Biochemist: A lone leucine sits among lysines and acidic residues on the helical surface of this target, a TIGR01841 family phasin from Phyllobacteriaceae, or possibly one domain of it. The binder is a nanobody, numbered sequentially along its chain.

Target: MMQSFEDTNKLGKEYMDSGLTSAAALSKGFQAIAVETTEFSKKSFETATAAVEKLVAAKSLDTAIEVQSDYAKQAYEAFVAEATKLSDLYADLVKDAYKPFESVVSKTV

Starting nanobody: DVQLQASGGGSVQAGGSLRLSCVASQNISDFYAMGWYRQVPGSQRERVALIVHSVELYAGSVEGRFTISRDNAKNSIYLQMNNLKPEDSAVYYCRAKNTESYWGQGTQVTVSS

In silico complex, binder last:
């Protein structure tokens, strides 16, 4: 029937439009992840550099052990924080990529 | 504790503009992301705009009309809302993200036709 053919064409156009919108959302979401990852790398390098400077300046074994212990704690805490941020950004990415397809999926289910 | 104070809501006719402000109690550089959400009674809160460092993300329904911006010196983010439509009427909330998520109180935006 003419109505069925036209409905198939409309659904196909909606699917293609949703795919284009999803691709744009993916691009922005990966850009946000890339910028966050870059900022983490820069902060990690700064923290490591500061620790090396303190270690070189250490005048005792006790001081050197303390510097290494403080760095290990800072690095661990920063890593856990980064994992949390990336998990949140990735979840947002998936939601943003799926969002344009919600009405199309509703119609096909 | 982090406190976010949102303001700038009000009533406006369709096609009008409003600018929302959100002031944080601490340096906003401490947050990797900040943004604006809105809620209509009986619905879930939806993301309107988010800024992740320098990357701006917008809901499709507001793209081209709304602009999020940040002023680190004033510990503030803003939402410039242009060409407002009746469907933009909602309570708008600001949010700041770190390892935890912090919310401001809502500010009502009402757009009459």
């Amino acid at each position: 029937m003419m109505q069925s053919f036209e409905d198939t064409n409309k659904l196909g156009k909606e699917y293609m439009d949703s795919g284009l919108t999803s691709a744009a959302a993916l691009s922005k979401g990966f850009q946000a992840i890339a910028v966050e990852t870059t900022e983490f790398s820069k902060k990690s390098f700064e923290t490591a550099t500061a620790a090396v400077e303190k270690l070189v300046a250490a005048k005792s074994l006790d001081t050197a052990i303390e510097v290494q212990s403080d760095y290990a704690k800072q690095a661990y805490e920063a890593f856990v924080a980064e994992a949390t941020k990336l998990s949140d950004l990735y979840a947002d990415l998936v939601k943003d990529a799926y969002k344009p397809f919600e009405s199309v999926v509703s119609k096909t289910v | 504790d982090v406190q976010l104070q949102a303001s700038g809501g009000g009533s406006v006719q369709a096609g009008g503009s409003l600018r929302l402000s959100c002031v944080a109690s601490q340096n906003i550089s401490d947050f990797y992301a900040m943004g604006w959400y809105r809620q209509v009674p009986g619905s879930q809160r939806e993301r309107v705009a988010l800024i992740v460092h320098s990357v701006e993300l917008y809901a499709g329904s507001v793209e081209g009309r709304f602009t999020i911006s940040r002023d680190n010196a004033k510990n503030s983010i803003y939402l410039q809302m242009n060409n407002l439509k009746p469907e933009d009427s909602a309570v708008y909330y600001c949010r700041a993200k770190n390892t935890e998520s912090y919310w401001g109180q809502g500010t009502q935006v009402t757009v009459s036709s």

Structural biologist: Every structure and outcome here is computed, not measured. Each swap is made on the reference, the best design so far.

Biochemist: In the binder's CDR2, valine 55 lies against the target's Gln31, Ala32 and Val35. Does valine 55 to methionine leave affinity intact?

Structural biologist: No, predicted affinity drops. Methionine keeps those contacts and reaches the target's Lys28, but a compact side chain may fit this surface better.

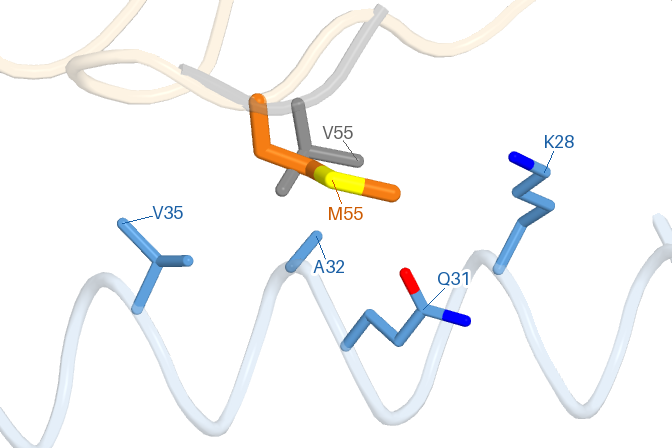
Valine 55 to methionine beside Lys28, Gln31, Ala32 and Val35, with the old side chain gray, the new orange and target residues blue. Throughout, dashed lines are the polar contacts of just the one model drawn; the text follows the consensus of the predictions, so the two can differ.

Biochemist: Threonine 99, in CDR3, rests on the target's Ala81. True or false: threonine 99 to alanine would outperform the reference.

Structural biologist: False, they roughly tie in the prediction. Alanine still meets Ala81, so the hydroxyl seems dispensable.

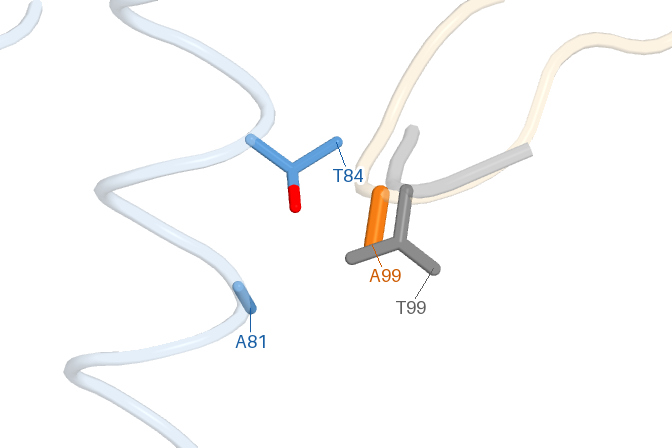
Threonine 99 to alanine near the target's Ala81 and Thr84.

Biochemist: Its neighbor, asparagine 98, only grazes the target's Lys85. Is asparagine 98 to aspartate worth pursuing?

Structural biologist: Not for predicted binding, which hardly changes. The contact stays marginal, and no salt bridge forms.

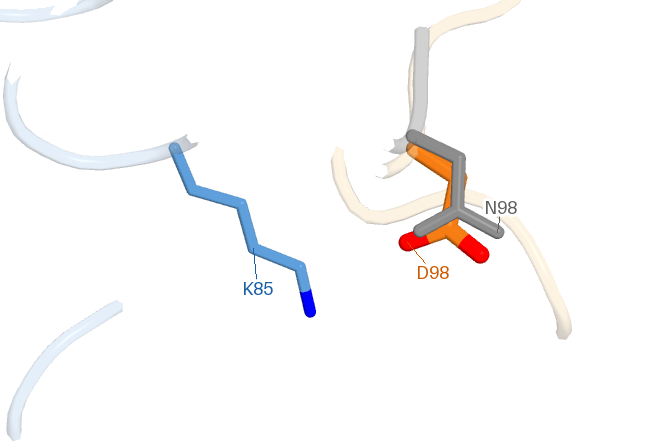
Asparagine 98 to aspartate near the target's Lys85.

Biochemist: Lysine 97, also in CDR3, forms salt bridges with the target's Asp88 and Asp92. Would lysine 97 to arginine leave binding unaffected?

Structural biologist: No, predicted binding rises, and this becomes the reference. Arginine bridges only to Asp92, so the contacts alone don't explain the gain. Its broad guanidinium group may pair more favorably with that carboxylate.

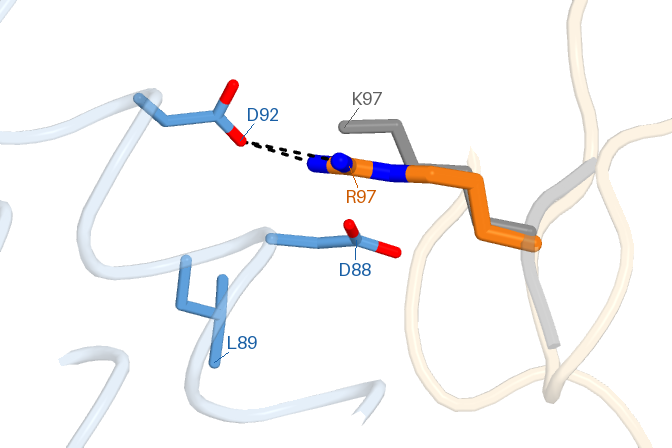
Lysine 97 to arginine near the target's Asp88, Leu89 and Asp92.

Biochemist: Glutamate 56, in CDR2, brushes the target's Lys28. Tell me whether glutamate 56 to threonine gains or loses affinity.

Structural biologist: Neither, as modelled. Threonine remains peripheral, and the binder's Val52 loses contact with the target's Leu89 at no evident cost.

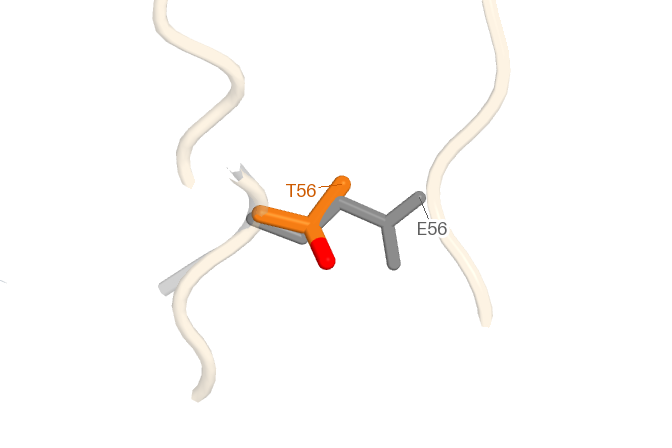
Glutamate 56 to threonine, with no target residue close enough to draw.

Biochemist: Histidine 53, in CDR2, contacts the target's Val35, Glu36 and Glu39, hydrogen bonding to Glu36. Does affinity survive histidine 53 to aspartate?

Structural biologist: No, predicted affinity falls sharply. The variant has no reliable placement on the target. Losing the ring and putting a negative charge beside two glutamates probably both hurt.

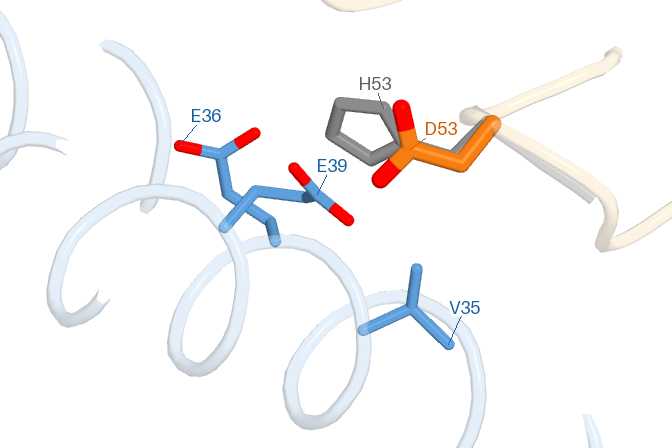
Histidine 53 to aspartate, laid onto the reference pose beside the target's Val35, Glu36 and Glu39.

Biochemist: Tyrosine 32, in CDR1, lies against the target's Lys85 and Leu89. True or false: tyrosine 32 to aspartate would beat the reference.

Structural biologist: False, it is predicted to do far worse. Aspartate bridges to the target's Lys43 and Lys85 but leaves Leu89 and sits near the like-charged Glu36. Other contacts rearrange, and the binder's Arg97 loses Asp92. New charge pairs apparently cannot replace tyrosine's packing.

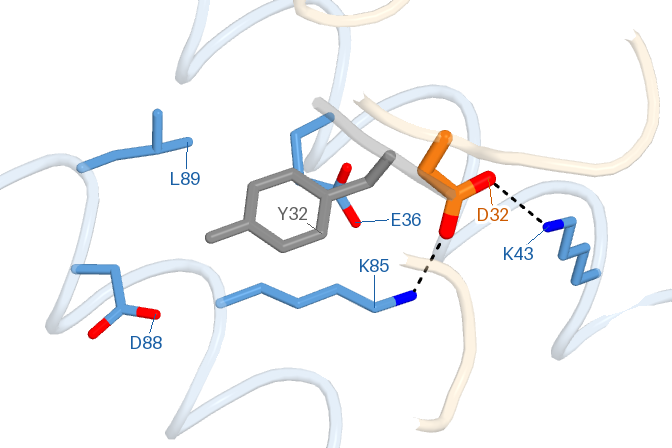
Tyrosine 32 to aspartate among the target's Glu36, Lys43, Lys85, Asp88 and Leu89.

Biochemist: The binder's arginine 97 pairs with the target's Asp92. Is arginine 97 to tyrosine worth pursuing?

Structural biologist: No, modelled binding is much weaker. Tyrosine leans on the target's Lys85 instead. The binder's Arg95 picks up Asp88 and its Tyr32 bonds to the Lys85 backbone, but neither seems to repay the lost Asp92 bridge.

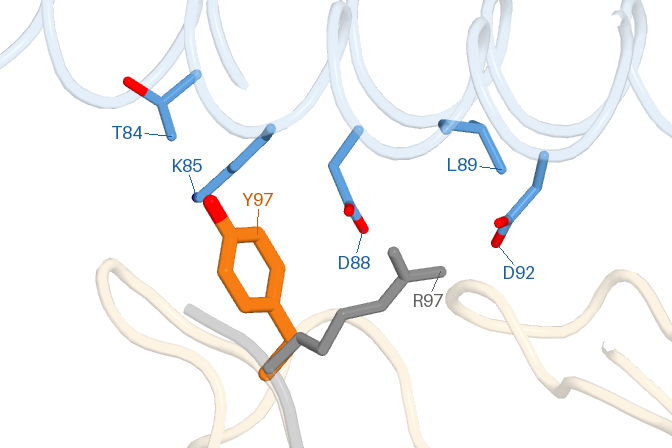
Arginine 97 to tyrosine near the target's Thr84, Lys85, Asp88, Leu89 and Asp92.

Biochemist: Back to glutamate 56, on the fringe of the target's Lys28. Would glutamate 56 to arginine leave binding unaffected?

Structural biologist: Yes, essentially, in the prediction. Arginine also just skims Lys28. With negative, neutral and positive residues faring alike, this side chain probably contributes little.

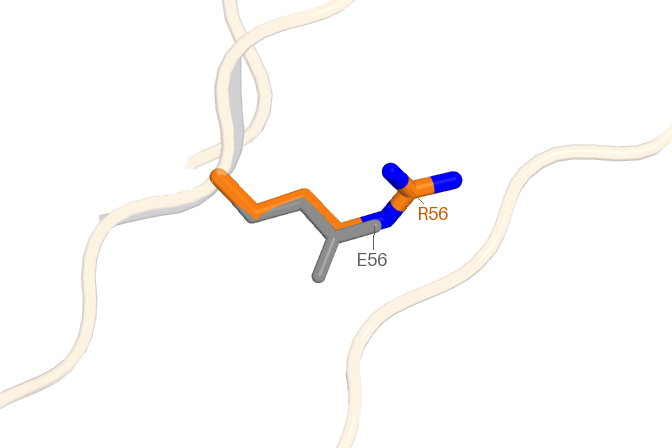
Glutamate 56 to arginine, with no target residue close enough to draw.

Biochemist: Serine 54, in CDR2, scarcely reaches the target's Val35. Does serine 54 to methionine gain or lose affinity?

Structural biologist: It loses predicted affinity. Methionine does settle against Val35, so the contacts don't explain the drop. Perhaps the loop prefers a small polar residue.

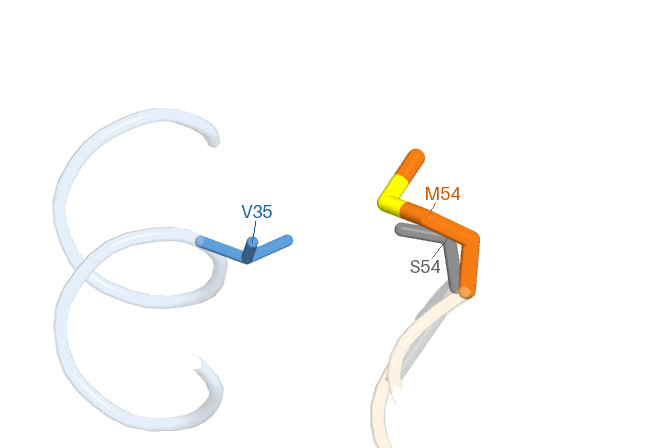
Serine 54 to methionine beside the target's Val35.

Biochemist: Does arginine 97 to phenylalanine, replacing the partner of the target's Asp92, leave affinity intact?

Structural biologist: No, computed affinity drops. The ring rests on the target's Asp88, which also pairs with the binder's Arg95. The binder's Tyr32 loses Leu89, and its Val55 loses Val35. Again, the missing charge is a likely cause.

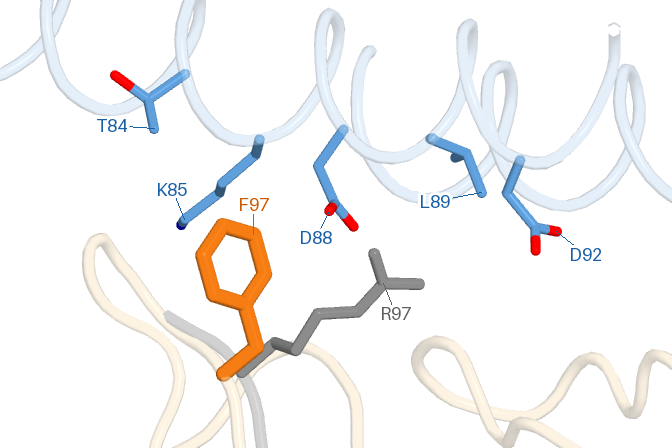
Arginine 97 to phenylalanine near the target's Thr84, Lys85, Asp88, Leu89 and Asp92.

Biochemist: Histidine 53 spans the target's Val35, Glu36 and Glu39. True or false: histidine 53 to serine would outperform the reference.

Structural biologist: False, it falls far behind in the prediction. Serine hardly reaches Val35 or Glu39, and the Glu36 hydrogen bond disappears. Since serine is neutral, repulsion cannot be the whole story here. The ring's bulk and bonding probably matter.

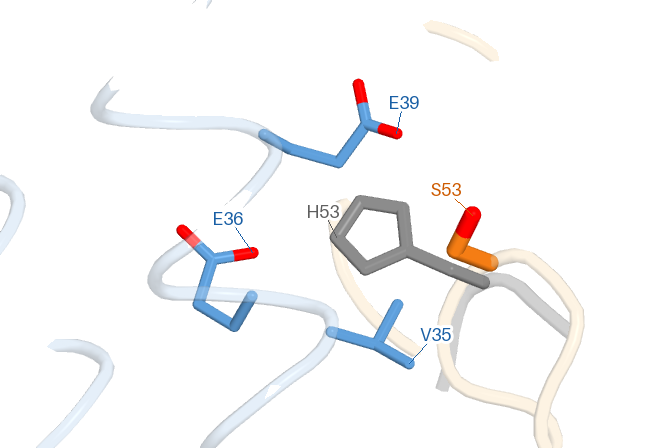
Histidine 53 to serine beside the target's Val35, Glu36 and Glu39.

Biochemist: Leucine 50, in CDR2, makes glancing contact with the target's Asp92. Is leucine 50 to asparagine worth pursuing?

Structural biologist: No, it is expected to bind worse. Asparagine makes no stable target contact, although the binder's Arg97 gains a bridge to Asp88. Leucine may support neighboring binder residues, but the contacts don't settle it.

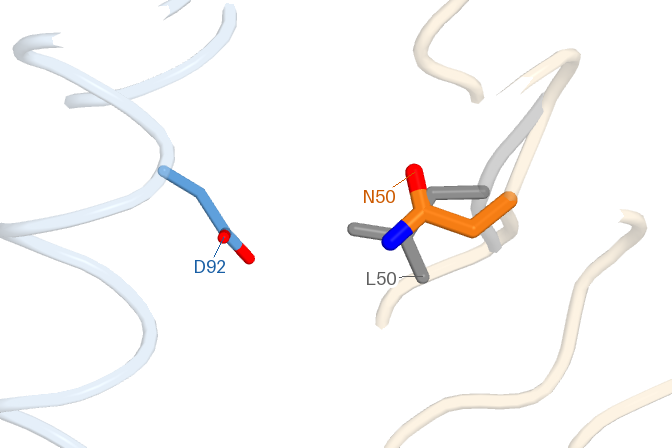
Leucine 50 to asparagine near the target's Asp92.

Biochemist: Would arginine 97 to histidine, at the bridge to the target's Asp92, leave binding unaffected?

Structural biologist: No, predicted binding drops steeply. Histidine lies against Asp88, while the binder's Glu46 gains a bridge to the target's Lys99. Shorter and mostly uncharged, histidine seems unable to hold Asp92.

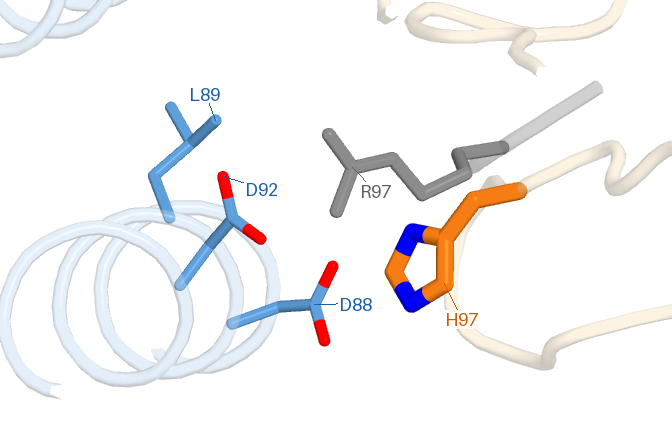
Arginine 97 to histidine near the target's Asp88, Leu89 and Asp92.

Biochemist: Tyrosine 32 covers the target's Lys85 and Leu89. Tell me whether tyrosine 32 to histidine gains or loses affinity.

Structural biologist: It loses heavily, as modelled. Histidine keeps Lys85 and hydrogen bonds to the target's Glu36, but gives up Leu89, probably the more valuable contact.

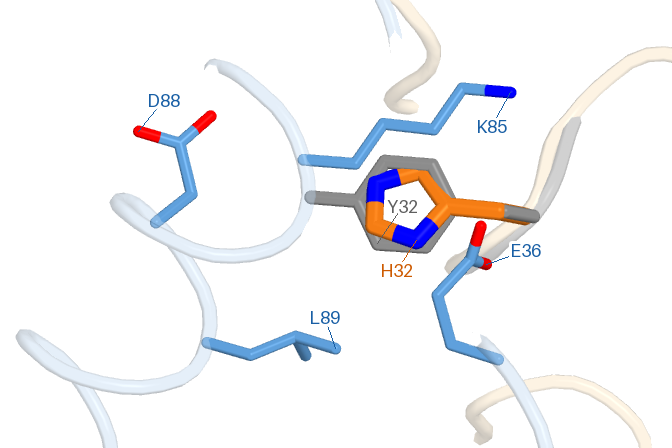
Tyrosine 32 to histidine among the target's Glu36, Lys85, Asp88 and Leu89.

Biochemist: With the same Lys85 and Leu89 contacts at stake, does tyrosine 32 to alanine preserve affinity?

Structural biologist: No, predicted affinity is far lower. No dependable binding position emerges, which suggests tyrosine helps seat the nanobody.

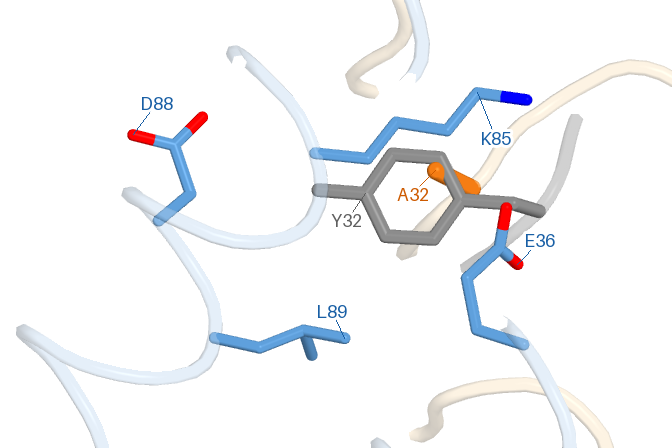
Tyrosine 32 to alanine with the target's Glu36, Lys85, Asp88 and Leu89.

Biochemist: True or false: tyrosine 32 to phenylalanine, at that same spot on Lys85 and Leu89, would beat the reference.

Structural biologist: False, it is predicted to do much worse. The ring meets the target's Glu36 and Lys85, and both it and the binder's Val52 lose Leu89, despite new salt bridges to Asp88. The hydroxyl may orient the ring. It bonds to Asp88 in the starting design, presumably, but that bond is absent from the reference, so its role is uncertain.

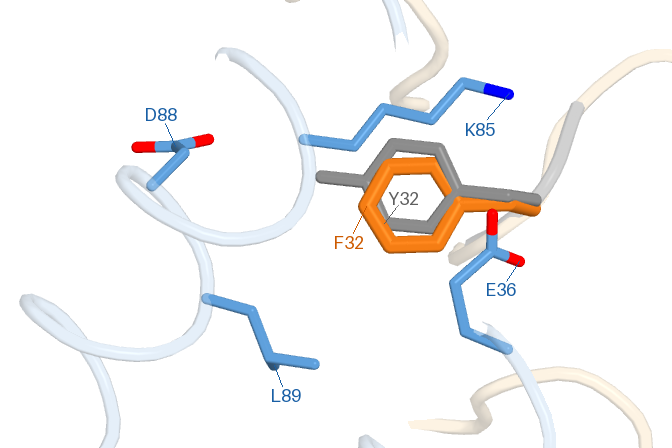
Tyrosine 32 to phenylalanine among the target's Glu36, Lys85, Asp88 and Leu89.

Biochemist: Leucine 57, in CDR2, sits against the target's Lys28. Is leucine 57 to methionine worth pursuing?

Structural biologist: Yes, it is predicted to bind better and becomes the reference. Methionine keeps the contact, and the binder's Glu56 gains a backbone hydrogen bond to Lys28. The flexible side chain may let the loop settle closer.

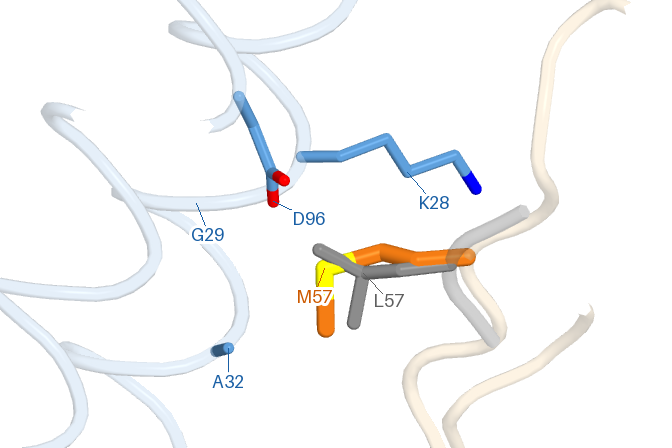
Leucine 57 to methionine near the target's Lys28, Gly29, Ala32 and Asp96.

Biochemist: Which design comes out best overall?

Structural biologist: The one carrying lysine 97 to arginine and leucine 57 to methionine. It is predicted to bind far better than the start, with moderate confidence in the modelled interface.

Final nanobody: DVQLQASGGGSVQAGGSLRLSCVASQNISDFYAMGWYRQVPGSQRERVALIVHSVEMYAGSVEGRFTISRDNAKNSIYLQMNNLKPEDSAVYYCRARNTESYWGQGTQVTVSS

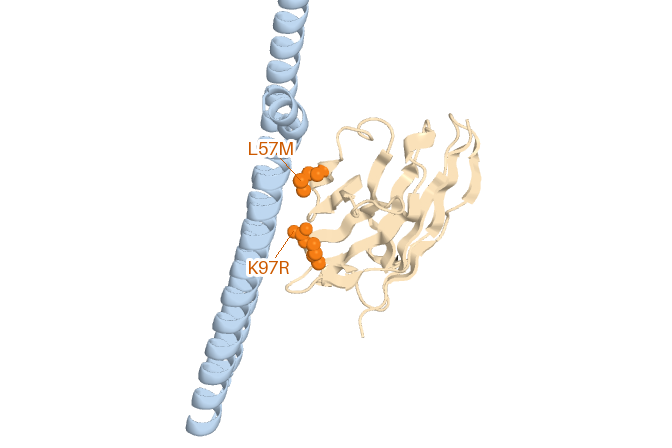
The final complex, target pale blue and binder pale orange, with the changed side chains as orange spheres.

Biochemist: So what does this target want from a binder?

Structural biologist: The predictions favor tyrosine at binder position 32, against the target's Lys85 and Leu89, and histidine at 53, bonding to Glu36. They favor arginine at 97 for the target's Asp92, methionine at 57 against Lys28, and compact valine at 55 beside Val35. The binder's Val52, on the target's Ala32 and Leu89, and its framework Arg47, paired with Asp96, also contribute contacts but are never varied.

Binder positions 56, 98 and 99 tolerate the swaps tried. The predictions argue against replacing Tyr32 or His53, especially with something small or acidic, and against rings at 97, methionine at 54 or 55, and asparagine at 50. An added contact alone does not ensure better predicted binding.